Our target was COP9 signalosome complex subunit 8 from Panicum virgatum: MDLSAVQAALSDKSYSTLAPLCDELLLQAASRGTTTDEWPHAVHLLAHLYLNDLNSARFFWKSLPQEVKDASPELAAVWRIGQCLWNRDYAGVYTAAQGFEWGPDLADFTTAFLESYRQRIFQLLTSAYSTISVADVAHFMGMSEEDSTNCMFRIPPS

And our starting point was this 83-residue minibinder: MRRKRRRVHFRRDPPGGGGDFSEEDRERQIRKLKLWFHYLSEMFEEIIKNAKNEEEFEEKLEEFAEMFELFLEEMAELAASSQ

Predicted complex (target, then binder):
């Protein structure tokens, strides 16, 4: 299996393209009956979370053999982020993403994920509330109350 | 005990309106569902070949049923969106 396109997307920080790319490569391997011995499971799983495609993330994770899950602490760390997302543990996402020492393929990607996640949470808050306490904003956005106040004036609604 | 806190007021923009269902979006959804079906077949195979006892079998089968129901819901949504 040629993973050069996946590595190129990581190097270019083209994170939104990773999930469809990985899906297509995996589907092609399945249709040919070939195995994927060195599959980038953590990258693939995070790519689904990056697109907020929680159902695809669940399908992918549930399809993996237990030995694959047990062999990679990094993959398990990405899964913990996913668990926070579908349990609506908004603050837990930041704890899970920032509480693990990511390898070279995931370090920049998890940073980009959190930036995208904060933007998504900001949009959710603006659509759900006409007013909200600074303490609650800080909780949902994973930042200090001071940073939440500053962020609110610097991040326009999309 | 709840404390009175500073509050912020959001200016509301209109929601992003309903998107156009392009043929490209439909093709992408079809490919996603093909892959979900592949994952379901792998889950089924794991259950049949590797469940160690009745309790594990039932637990895995319930999980499979949940994912299969989700797959069927997404297929129904795709069919409803076709013209």
């Amino acid at each position: 299996m040629d993973l050069s396109a996946v590595q190129a997307a990581l190097s270019d920080k083209s994170y939104s393209t990773l999930a469809p790319l990985c899906d297509e490569l995996l589907l092609q391997a399945a249709s040919r009956g070939t195995t994927t011995d060195e599959w980038p499971h953590a990258v693939h799983l995070l790519a689904h979370l990056y697109l907020n495609d929680l159902n695809s993330a669940r399908f992918f994770w549930k399809s993996l053999p237990q030995e694959v899950k047990d062999a990679s602490p990094e993959l398990a760390a990405v899964w913990r982020i996913g668990q926070c997302l579908w349990n609506r543990d908004y603050a837990g996402v930041y704890t899970a993403a920032q509480g693990f020492e990511w390898g070279p393929d995931l370090a920049d990607f998890t940073t980009a994920f959190l930036e995208s996640y904060r933007q998504r949470i900001f949009q959710l808050l603006t659509s759900a509330y006409s007013t909200i306490s600074v303490a609650d904003v800080a909780h949902f956005m994973g930042m200090s109350e001071e940073d939440s106040t500053n962020c609110m004036f610097r991040i326009p609604p999309s | 005990m709840r404390r009175k806190r500073r509050r912020v007021h959001f200016r509301r923009d209109p929601p992003g309106g309903g998107g156009d269902f392009s043929e490209e979006d439909r093709e992408r959804q079809i490919r996603k569902l093909k892959l979900w079906f592949h994952y379901l077949s792998e889950m089924f195979e794991e259950i049949i070949k590797n469940a160690k006892n009745e309790e594990e079998f039932e637990e895995k089968l319930e999980e499979f049923a949940e994912m299969f129901e989700l797959f069927l819901e997404e297929m129904a949504e795709l069919a409803a969106s076709s013209q």

The site was largely helical. From the binder's first helix, L35 lay against target D23, L26 and L27, while W36, Y39 and L40 gathered around target F59, joined by M67 and L70 from the second helix. Salt bridges linked binder K32 to target D53 and binder E63 to target K62. Separately, a short strand and its loops near the binder's N-terminus paired with the target backbone from S130 to V134.

All the structures and binding outcomes you will meet here were computed, and none was measured. Each trial mutated the best design so far, which I'll call the template, and was compared with it.

We began with W36M and Y39Q. Provided both were present, the binder's hold was predicted to loosen. Methionine still touched target N55, S56 and F59, but lost tryptophan's hydrogen bond to S56. Glutamine kept target F59 and S63, but not the L26 and F60 that tyrosine had reached. Either loss could have mattered, and the template stayed.

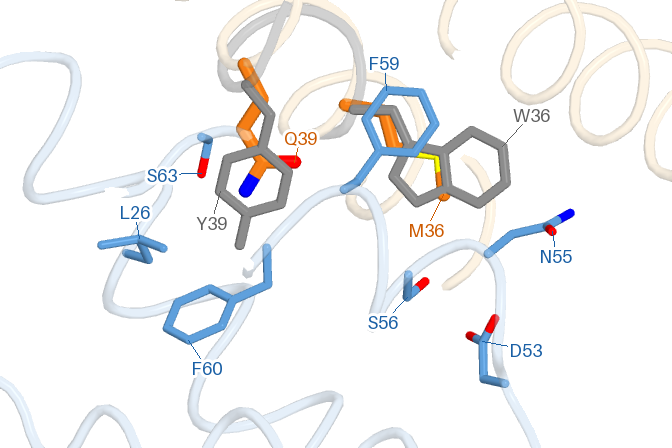
W36M and Y39Q, with old side chains in gray, new ones in orange, and target residues including L26, S56, F59 and F60 in blue. Dashes in these pictures mark polar contacts in a single prediction; the description keeps to bonds found in a majority of the models.

Next came R5K with R31E, and this complex was modelled as less tightly bound than the template's. Binder R5 had grazed target S133 and A135, and binder R31 target E24 and L27; neither replacement held a contact. Glutamate near the acidic E24 may have been repelled, though the mutations were not separated.

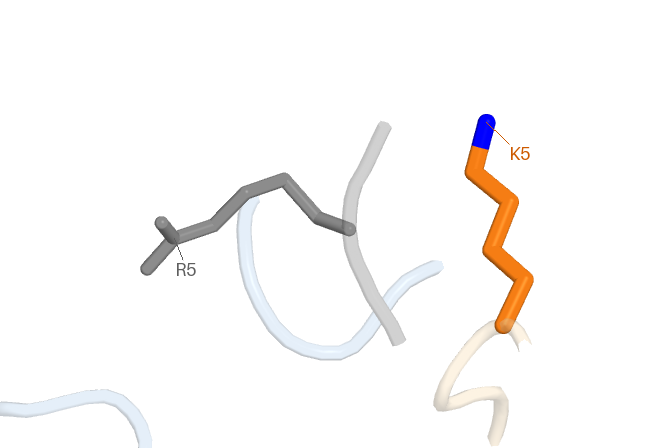
R5K, with the old binder laid onto the new pose and no target residue close enough to draw.

Where D13K was made, predicted affinity was essentially preserved. This binder loop position had no lasting contact with the target as either residue, which probably explains why reversing its charge mattered so little.

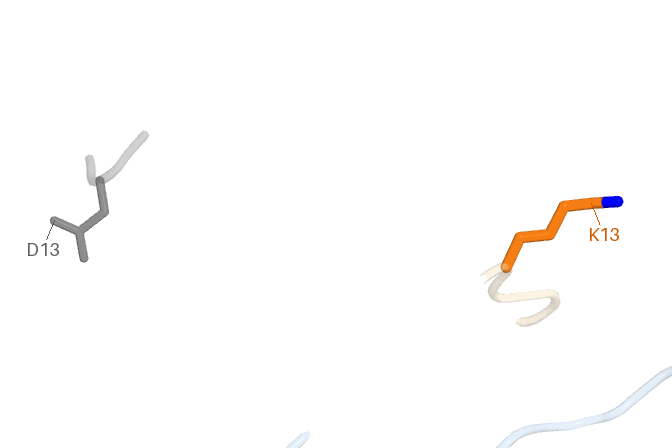
D13K, with the old binder overlaid on the new pose and no target residue within drawing range.

In the variant combining D13K with W36H, the computed hold was about unchanged. Binder K13 again stayed clear of the target. Histidine, in the first helix, kept tryptophan's contacts with target N55, S56 and F59, including the hydrogen bond to S56. A smaller ring with a nitrogen donor apparently sufficed.

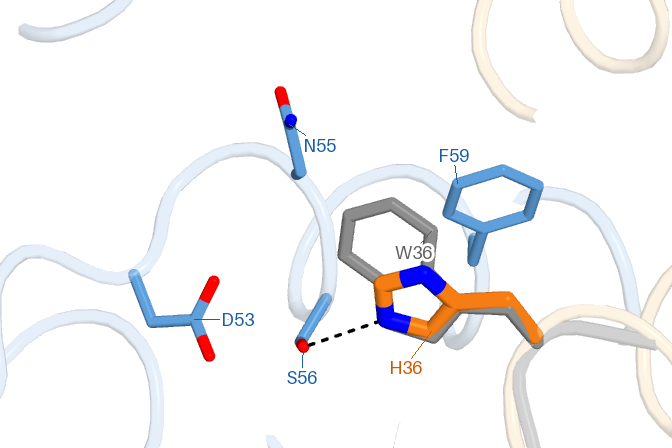
W36H beside target D53, N55, S56 and F59.

With R7Q and R12E present, the predicted grip held roughly steady. Binder R7, in the strand, had rested on target I132, whereas glutamine only brushed target R88. In the binder's loop, R12 had skimmed target S127 through S130, and glutamate let go. The binder also repositioned, so its original arrangement seemed dispensable.

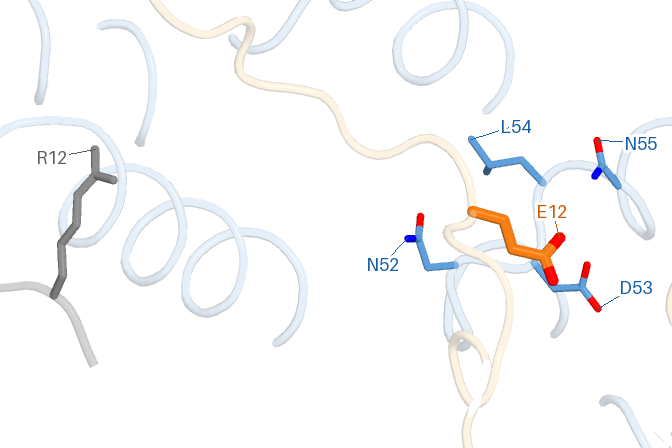
R12E, with the old binder overlaid on the new pose, and target N52, D53, L54 and N55.

The complex carrying R5M and R12D was predicted to be about as tight as the template's. Methionine traded arginine's glancing contacts for a place against target Y129, a reasonable partner for a nonpolar chain, while aspartate lost touch with the target. Again the binder moved, with no net benefit.

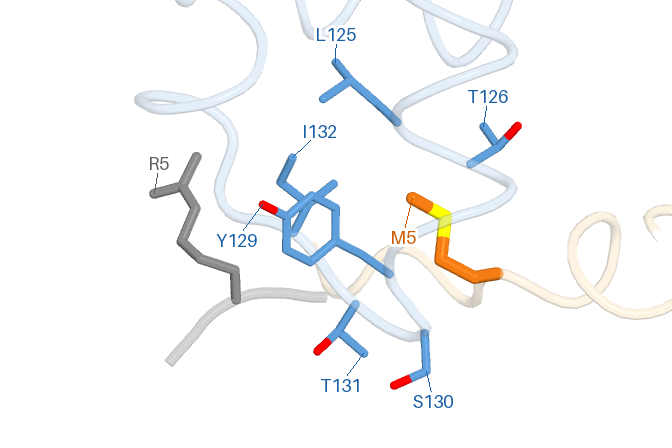
R5M, with the old binder overlaid on the new pose, and target residues including L125, Y129 and I132.

Where R5Y was introduced alone, modelled affinity stayed about level. Tyrosine swapped a faint touch on target S133 and A135 for an equally faint one on target Y90, presumably too little to reward an aromatic ring.

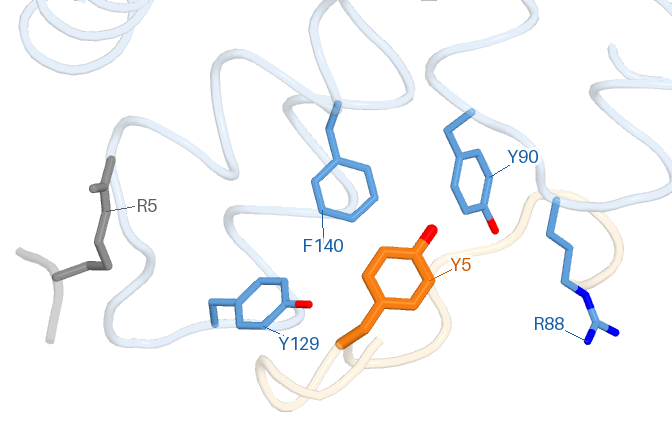
R5Y with target R88, Y90, Y129 and F140.

In the R6Q and M43A variant, the predicted hold was weaker. Glutamine preserved the binder loop's packing and backbone hydrogen bond with target V134. In the first helix, methionine had leaned on target K62, but alanine scarcely reached K62 or S63. The bridge from binder K32 to target D53 also disappeared. I suspected the shortened side chain at 43, although this pair could not prove it.

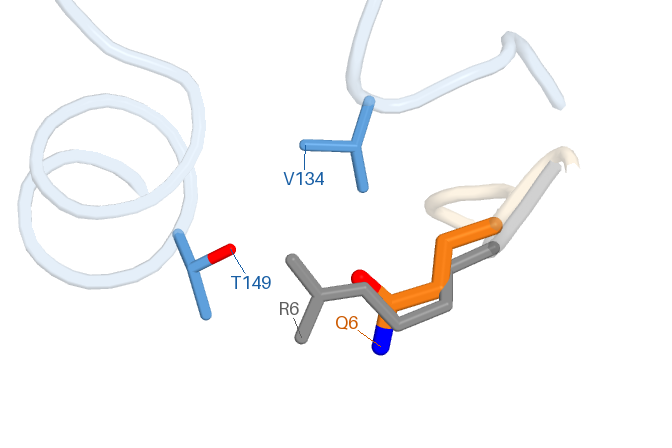
R6Q beside target V134 and T149.

Given R7V, the binder's grip was expected to hold about where it was. Valine suits a strand, and it extended arginine's contact with target I132 to T131 and S133. The broader contact brought no evident gain, and we still had our original template.

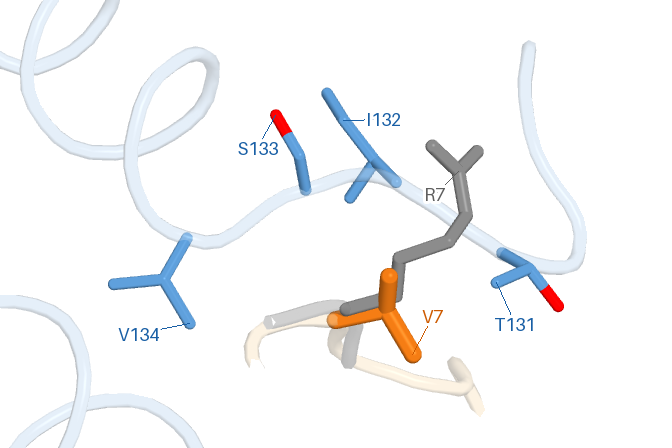
R7V alongside target T131, I132, S133 and V134.

Then came Y39Q with M67L, a complex predicted to bind more tightly than the template's. As before, glutamine kept target F59 and S63 and gave up L26 and F60. In the second helix, leucine retained methionine's contacts with target R58 and F59 and added K62, while binder M43 picked up target S63. Branched leucine may have fitted better between the phenyl ring and the hydrocarbon stems of those basic residues. But Y39Q had now appeared in both a loss and a gain, and neither mutation was tested alone. Both went into the new template.

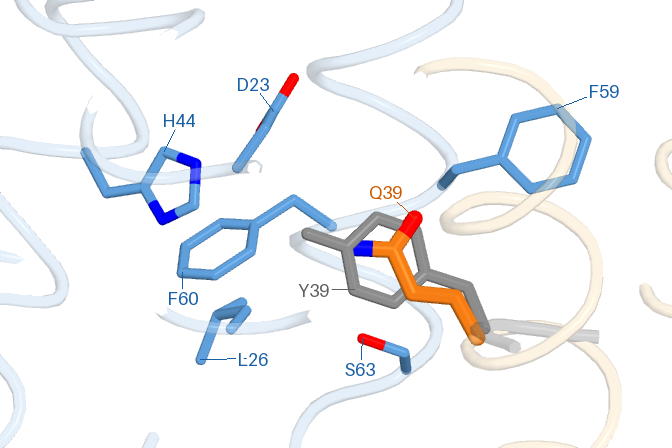
Y39Q among target residues including L26, F59, F60 and S63.

Where P14G was added, computed affinity hardly moved. Neither residue engaged the target from this binder loop, so the extra flexibility seemed harmless. A new hydrogen bond from binder R7 to target T131 did not change the verdict.

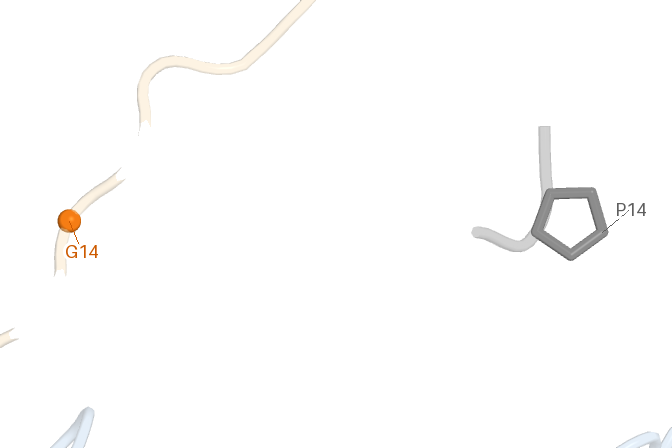
P14G, with the old binder overlaid on the new pose and no target residue near enough to show.

In the M43F variant, the modelled hold was stronger. Methionine had touched target K62 and S63; phenylalanine touched only K62, where a flat ring could suit the lysine's long stem. Farther along the interface, binder E42 gained target S63, and binder E46 met target P65 and hydrogen-bonded to the backbone of Q66. The benefit may therefore have come partly from reseating the helix. M43F joined the template.

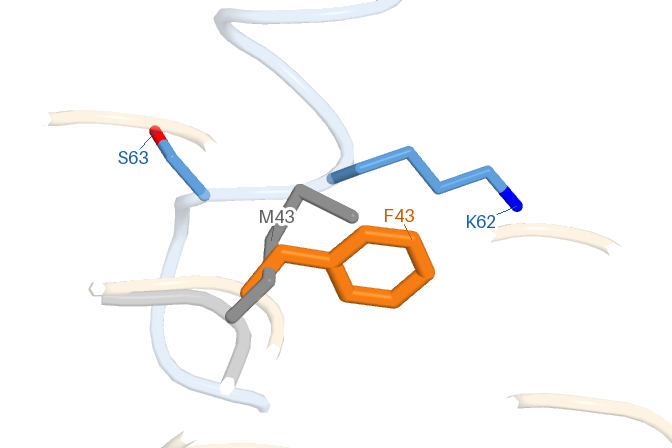
M43F beside target K62 and S63.

Provided R5T and H38N came together, the predicted hold stayed much the same. In this template, binder R5 formed a salt bridge with target D136, which threonine abandoned. Binder H38 had rested against target A30, while asparagine only grazed A30 and L27. Neither original contact appeared essential.

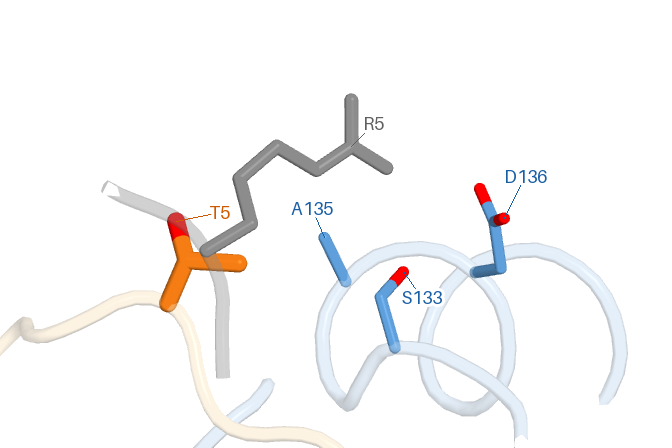
R5T with target S133, A135 and D136.

The complex with W36H alone was computed to bind about as tightly as the template's. Histidine gave up packing against target N55, but kept F59 and the hydrogen bond to S56, and binder E74 gained a hydrogen bond to N55. With no advantage to the swap, tryptophan stayed.

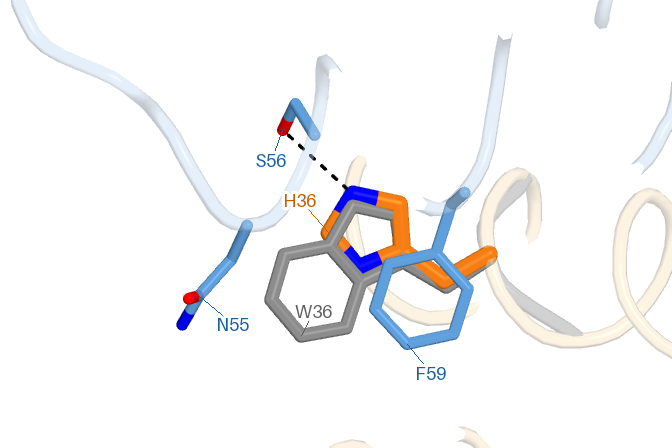
W36H against target N55, S56 and F59.

Where K32Y and E63P were made, predicted affinity fell sharply. The original residues had formed salt bridges with target D53 and K62, respectively. Both charges were removed, and proline probably disturbed the binder's second helix. The variant could not be placed reliably on the target, so there were no new contacts to read, and the blame could not be divided.

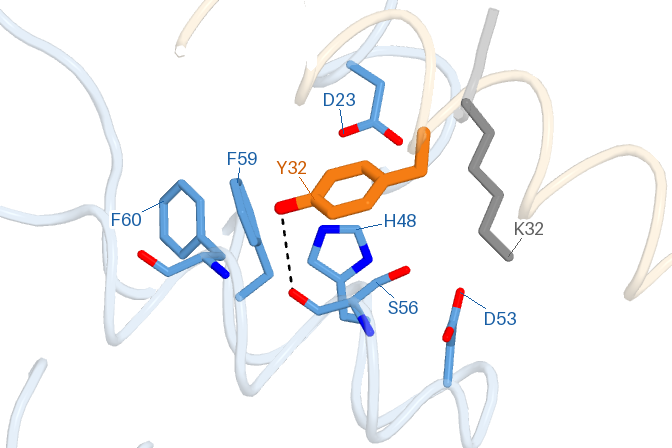
K32Y with target residues including D23, H48, D53 and S56.

The best design overall thus carried Y39Q, M43F and M67L: MRRKRRRVHFRRDPPGGGGDFSEEDRERQIRKLKLWFHQLSEFFEEIIKNAKNEEEFEEKLEEFAELFELFLEEMAELAASSQ

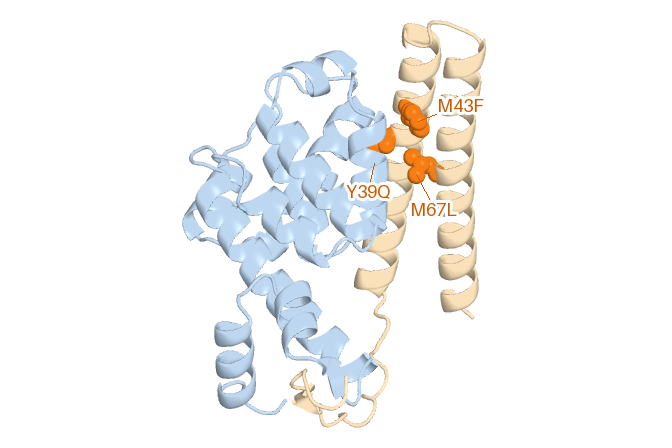
The whole final complex, with the target in pale blue, the binder in pale orange, and the side chains that differ from the start as orange spheres.

So what did this target want? The predictions favored a binder whose helices carried the interface: nonpolar L40, L67, L70 and F71 around target F59, and L35 against target L26 and L27. They favored phenylalanine at binder position 43 beside target K62, and accepted either tryptophan or histidine at 36, each hydrogen-bonding to target S56. Glutamine at 39 had support only in company with leucine at 67.

Around that center, the best model matched charges, pairing binder R31 and K32 with target E24 and D53, and binder E63 and E66 with target K62 and R58. The binder's N-terminal region accepted many mutations without gain, and its strand pairing was absent from the final interface. The changes to avoid, each seen only in a paired trial, were an acid at binder position 31, methionine at 36, alanine at 43, and especially tyrosine at 32 together with proline at 63.